The target is a resolvase/invertase-type recombinase catalytic domain-containing protein from Pedobacter.

Target sequence: MKEEGKGLLAVGYARIGRSGDMRDLDRQAEQIYNFCQKHGIKLNLVLSEQGERGMSWKILEDILKESNRRLDMVVVAEMGNLSRDVGWLLLKQAEFESRYGVELISVRGSQLSVDKNGEMRMG

Starting minibinder: MKKRIYVYFFIGGRMYSLEIESPDISDFAYELFDLLLDSDDDEEDDEEIIAKLKELADKYAIKFKER

All structures and effects on binding here are a model's computed guesses, and none has been measured.

The first step pairs F33W with D40Y, and predicted binding stays about the same. The binder's F33 lies against V11, N44, I63, S67 and L71 of the target, a mostly hydrophobic patch, and tryptophan reaches the same residues. Y40 still rests on the target's K42 but cannot form the salt bridge that aspartate made. The starting design remains the running best.

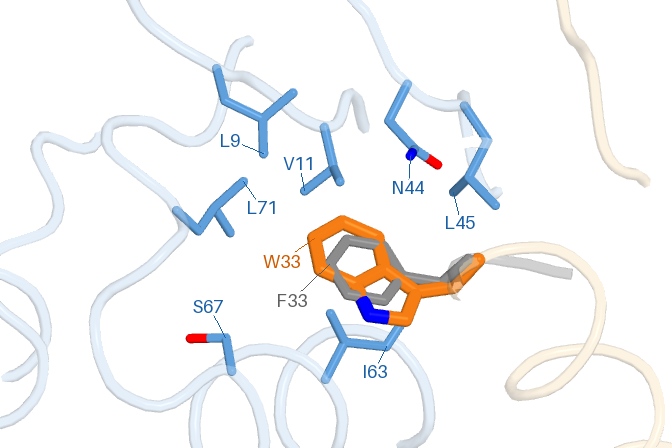
F33W beside target L9, V11, N44, L45, I63, S67 and L71, with the old side chain in gray, the new one in orange and the target in blue. These views use one predicted model apiece and draw its polar contacts as dashes; a bond that most other predictions lack is treated as absent in the text.

Next come S26A and L32E, which together make little difference to predicted binding. Position 26 only grazes the target's I59 with either side chain. Glutamate at 32 gives up the leucine's hold on target L45, and the binder shifts. Its I25 leaves target M55 and I59, while its Y30 finds L45 and its D34 pairs with R69. The gains may offset the losses, and neither mutation is kept.

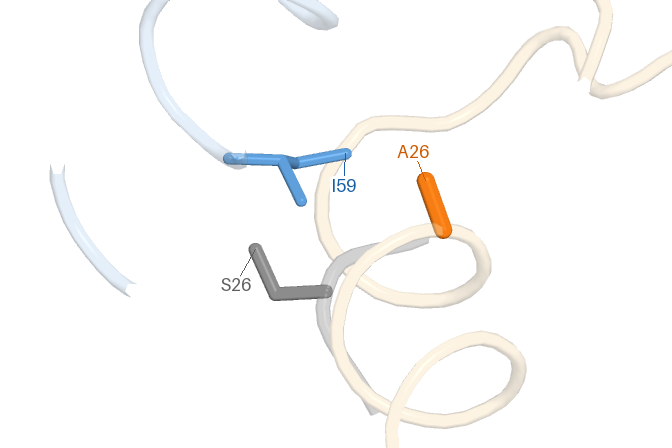
S26A near target I59, with the old binder laid onto the new pose.

Step three is D40Y alone, and this design is predicted to bind more tightly. The salt bridge to target K42 disappears, but the ring lies against both that lysine and target L9, a contact it lacked in the first step. Although the binder's L37 lets go of L9, an aromatic ring covering leucine and the long lysine side chain seems worth more than the charge pair. D40Y joins the running best.

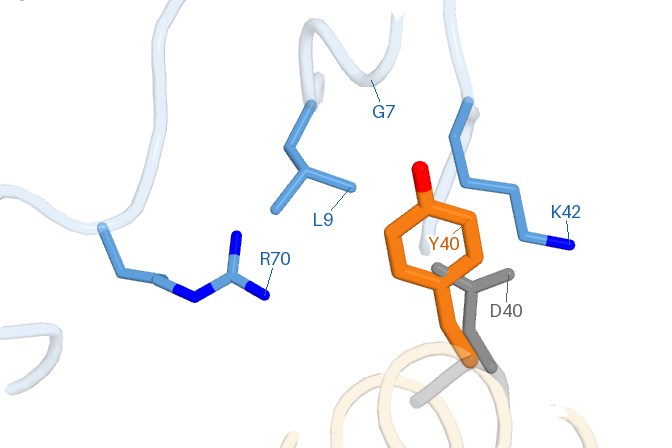
D40Y among target G7, L9, K42 and R70.

Adding S22E and D34R is computed to be favorable. In a binder loop, E22 just brushes the target's M55, where serine made no lasting contact. Position 34, on the helix, has no stable partner on the target before or after. So small a change in contacts does not explain the gain or show which mutation is responsible. Both are carried forward.

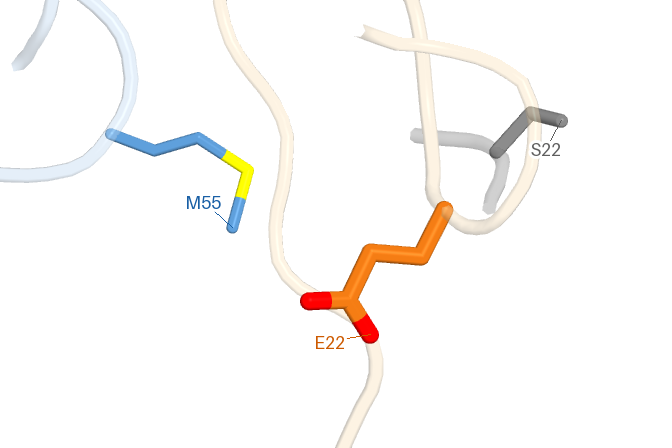
S22E next to target M55.

With S26E and A29V, the binder is predicted to bind more tightly than the running best. Alanine at 29 only skimmed the target's L45 and I59, whereas the branched valine settles against L47 and I59. E26 also rests on I59, though it brings its negative charge near target D62. Fuller coverage of these hydrophobic residues plausibly outweighs the repulsion, but the credit cannot be divided. The pair enters the running best.

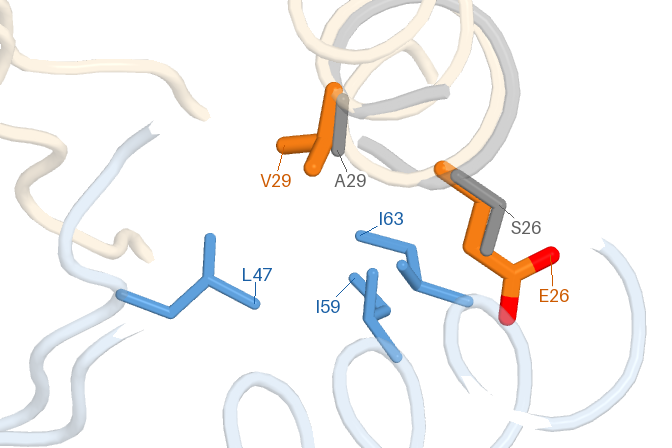
A29V and S26E with target L47, I59 and I63.

In step six, D27E and A61G leave predicted binding essentially unchanged. Neither position holds a contact with the target, with the old residue or the new. The binder's Y40 picks up target K6, to no evident benefit, and the mutations are set aside.

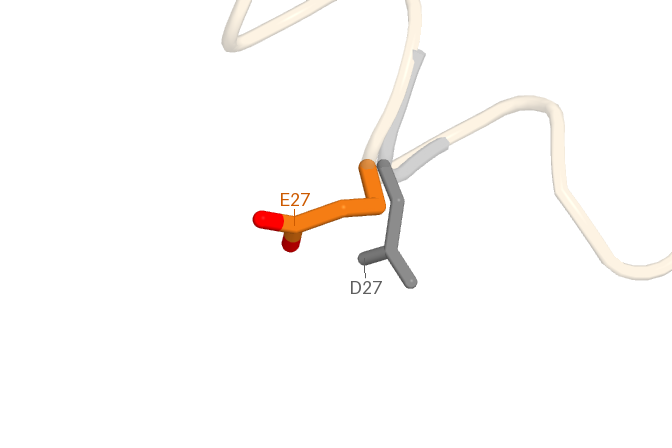
D27E, with no target residue close enough to be drawn.

The combination of E22D and L37A is computed to be strongly unfavorable. In the running best, E22 lies against target M55, and the shorter aspartate loses that contact. Alanine at 37 trades the leucine's packing on target R70 for a backbone hydrogen bond, and the binder's Y40 comes off target L9. Trimming both side chains probably removes more than is regained elsewhere, even with a new salt bridge from binder D38 to R70. Both are discarded.

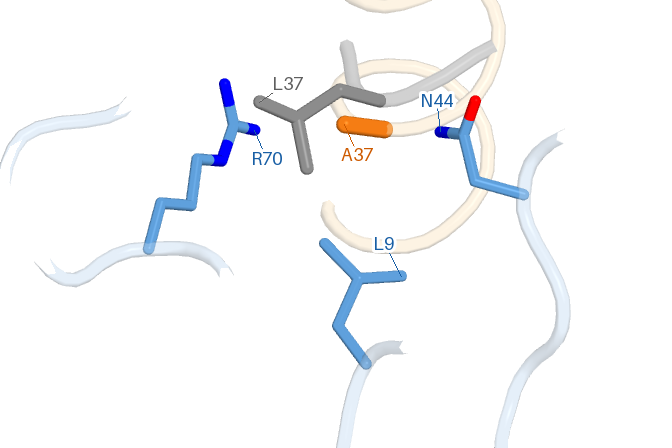
L37A near target L9, N44 and R70.

Step eight tries F33W by itself, and the computed effect is neutral. Tryptophan keeps the backbone hydrogen bond to target N44 and stays on I63 and S67, but no longer packs against V11, N44 or L71. Meanwhile the binder's L36 gains target L45, and its E22 slips off M55. The larger ring appears to be accommodated without adding anything, so F33 stays.

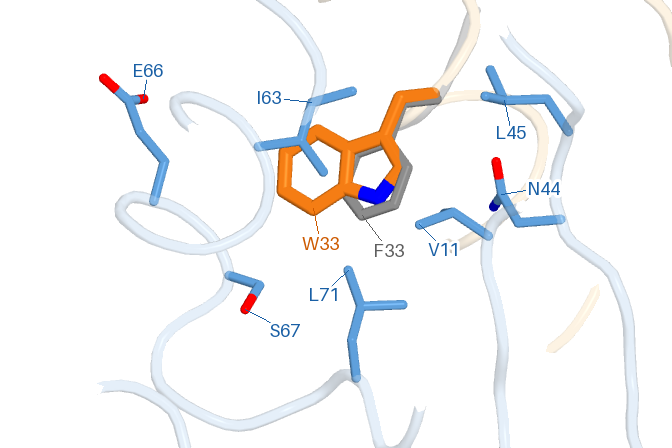
F33W with target V11, N44, L45, I63, E66, S67 and L71.

Combining I25A with F33W also yields a design predicted to bind about as well as the running best. The tryptophan sits as it did in the previous step. Alanine at 25 keeps target M55 but loses I59, while the binder's I5 moves onto M55 and S56. That compensation may be why the smaller side chain is tolerated. The running best is unchanged.

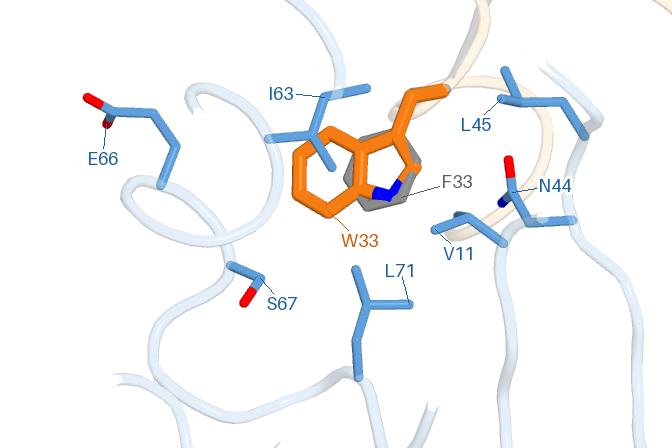
F33W, in the design that also carries I25A, beside target V11, N44, L45, I63, E66, S67 and L71.

Step ten introduces V29M and F33S, and the result is predicted to bind much more weakly. Serine only grazes the target's I63 and E66, giving up the phenylalanine's broad packing and the backbone hydrogen bond to N44. Methionine at 29 reaches target I59 and I63 but abandons L47. The binder shifts, and its E22 and E26 lose their grip on M55 and I59. Emptying the hydrophobic patch at 33 is a likely cause, although V29M may contribute. Neither is retained.

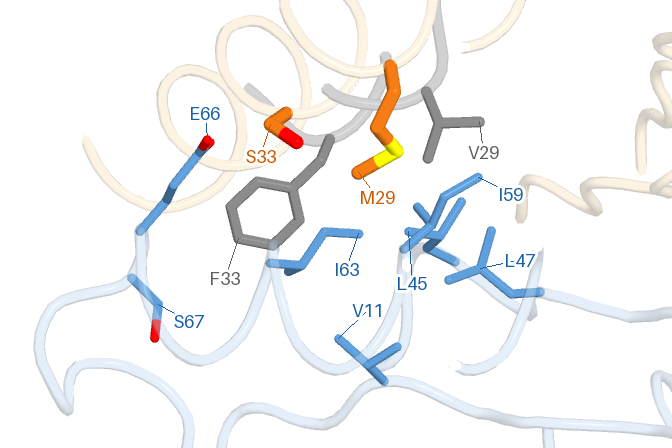
F33S and V29M among target V11, L45, L47, I59, I63, E66 and S67.

Y8H together with I25N is computed to be very unfavorable. The binder's Y8 sits on a strand that pairs with the target's own, covering target L25, D26, A29 and V46 and hydrogen bonding to D26. Histidine keeps the backbone pairing with V46 and bonds to D26 and S48, but packs only on A29. Polar N25 loses target M55 and I59, and the binder changes position. Both mutations strip away nonpolar contact, which may account for the drop, and both are rejected.

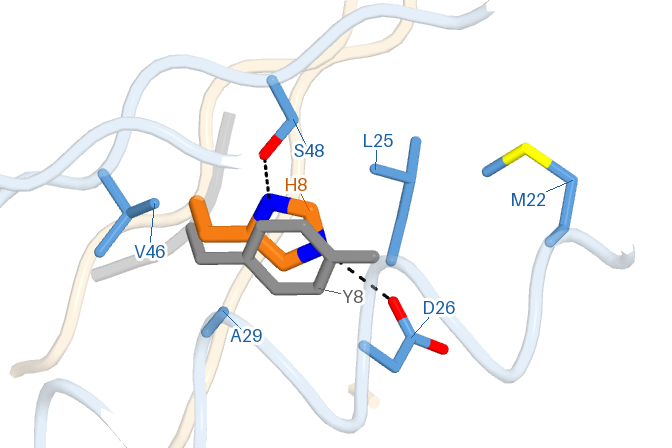
Y8H with target M22, L25, D26, A29, V46 and S48.

For Y6I and F33L, predicted binding hardly moves. Isoleucine at 6 does what tyrosine did, touching target M22 and preserving the hydrogen bonds to S48, which come from the binder's backbone. Leucine at 33 keeps the bond to target N44 and lies against N44, L45 and I63. Neither position seems to require an aromatic ring, but the running best stands.

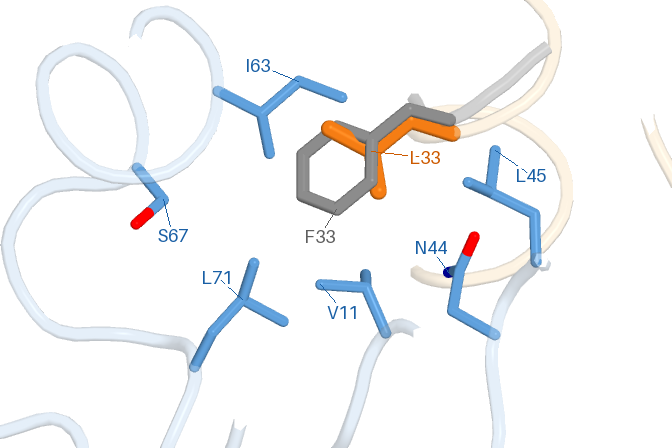
F33L beside target V11, N44, L45, I63, S67 and L71.

G13A, in a binder loop, has no appreciable effect on predicted binding. Glycine and alanine alike only brush the target's Y33, so the extra methyl group appears to find little to rest on. Glycine is kept.

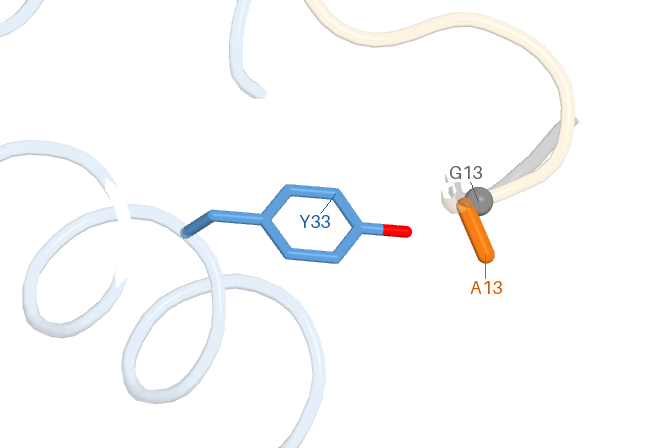
G13A near target Y33.

Step fourteen makes E22S and L37M, and this variant is predicted to bind more weakly. Returning to serine removes the contact between position 22 and target M55. Methionine at 37 keeps target R70 and adds L9, so the contacts show no obvious fault there. As in step seven, shortening E22 accompanies a setback, but position 37 changes both times, and step eight lost the M55 contact at no clear cost. The cause stays uncertain, and the pair is dropped.

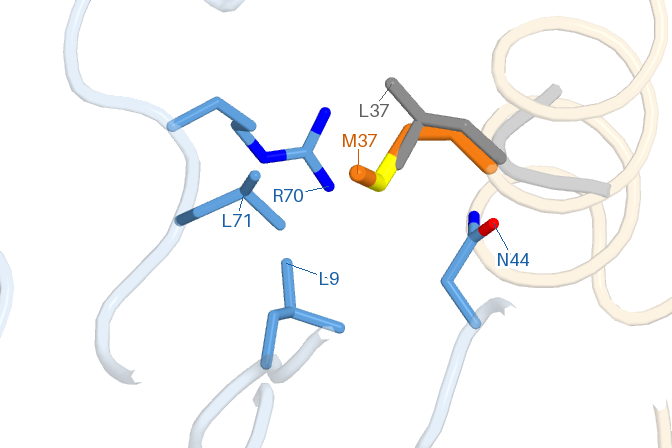
L37M with target L9, N44, R70 and L71.

Pairing I5S with I25Y is computed to be unfavorable. Position 5 touches the target only lightly, whether as isoleucine near L47, S48 and S56 or as serine near S48, E49 and S56. Tyrosine at 25 keeps target M55 and I59 and adds a hydrogen bond to S56, while the binder's E22 leaves M55. These contacts do not readily explain the decline, though losing a hydrophobic side chain at 5 might. Neither mutation goes forward.

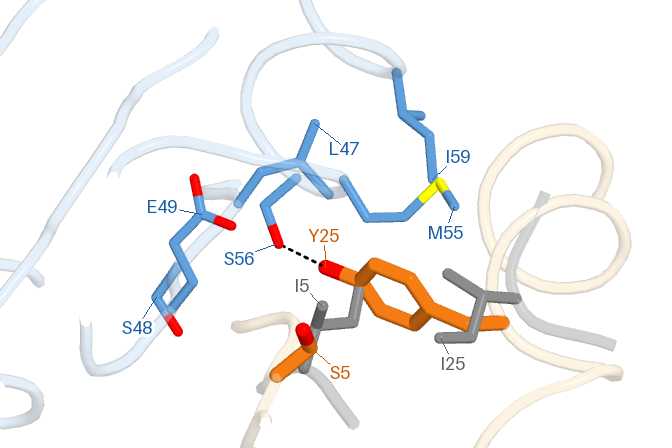
I25Y and I5S among target L47, S48, E49, M55, S56 and I59.

With I5D alone, the binder is predicted to bind more weakly. Aspartate gains hydrogen bonds to target S56 but presses against the like-charged E49. Nearby, the binder's E22 and I25 lose target M55, and its V29 loses L47. Repulsion may play a part, but neutral serine also appeared in a poorer design, suggesting that isoleucine helps organize the surrounding hydrophobic contacts. I5 is retained.

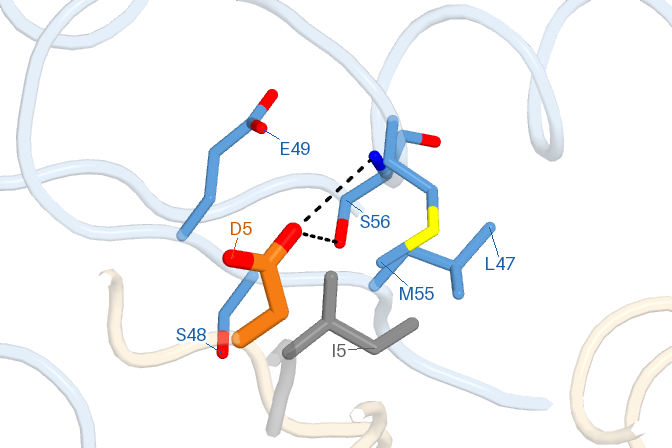
I5D with target L47, S48, E49, M55 and S56.

The best design overall is the one from step five, carrying S22E, S26E, A29V, D34R and D40Y. It is predicted to bind far more tightly than the start, and its modelled interface is confident.

Final sequence: MKKRIYVYFFIGGRMYSLEIEEPDIEDFVYELFRLLLDSYDDEEDDEEIIAKLKELADKYAIKFKER

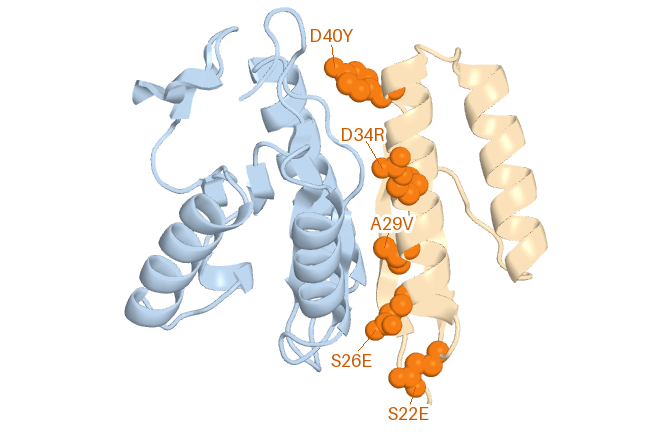
The whole final complex, with the target in pale blue, the binder in pale orange and the side chains that differ from the start as orange spheres.

Against this target, the predictions favor a paired strand and a helix with a largely hydrophobic face. On the binder's strand, positions 6 and 8 bond through their backbones to target S48 and V46, V7 covers L45 and L47, and F10 covers A29, Y33 and L43. Position 6 accepts tyrosine or isoleucine. At 8, the favored design keeps a tyrosine that both packs and bonds to target D26.

On the helix, the predictions favor a large hydrophobic residue at 33, whether phenylalanine, tryptophan or leucine, and tyrosine at 40 over target L9 and K42. Valine at 29, introduced with E26, covers target L47 and I59. I25 lies against target M55 and I59, though alanine is tolerated there. Long side chains at 22 and 37 are worth keeping for target M55 and R70, although their separate contributions are unknown.

The changes to avoid are aspartate at 5 and, on the evidence of paired mutations, small or polar replacements at 5, 8 and 33, asparagine at 25, and shortening 22 and 37 together. In these predictions, a new hydrogen bond or salt bridge often fails to make up for lost hydrophobic packing.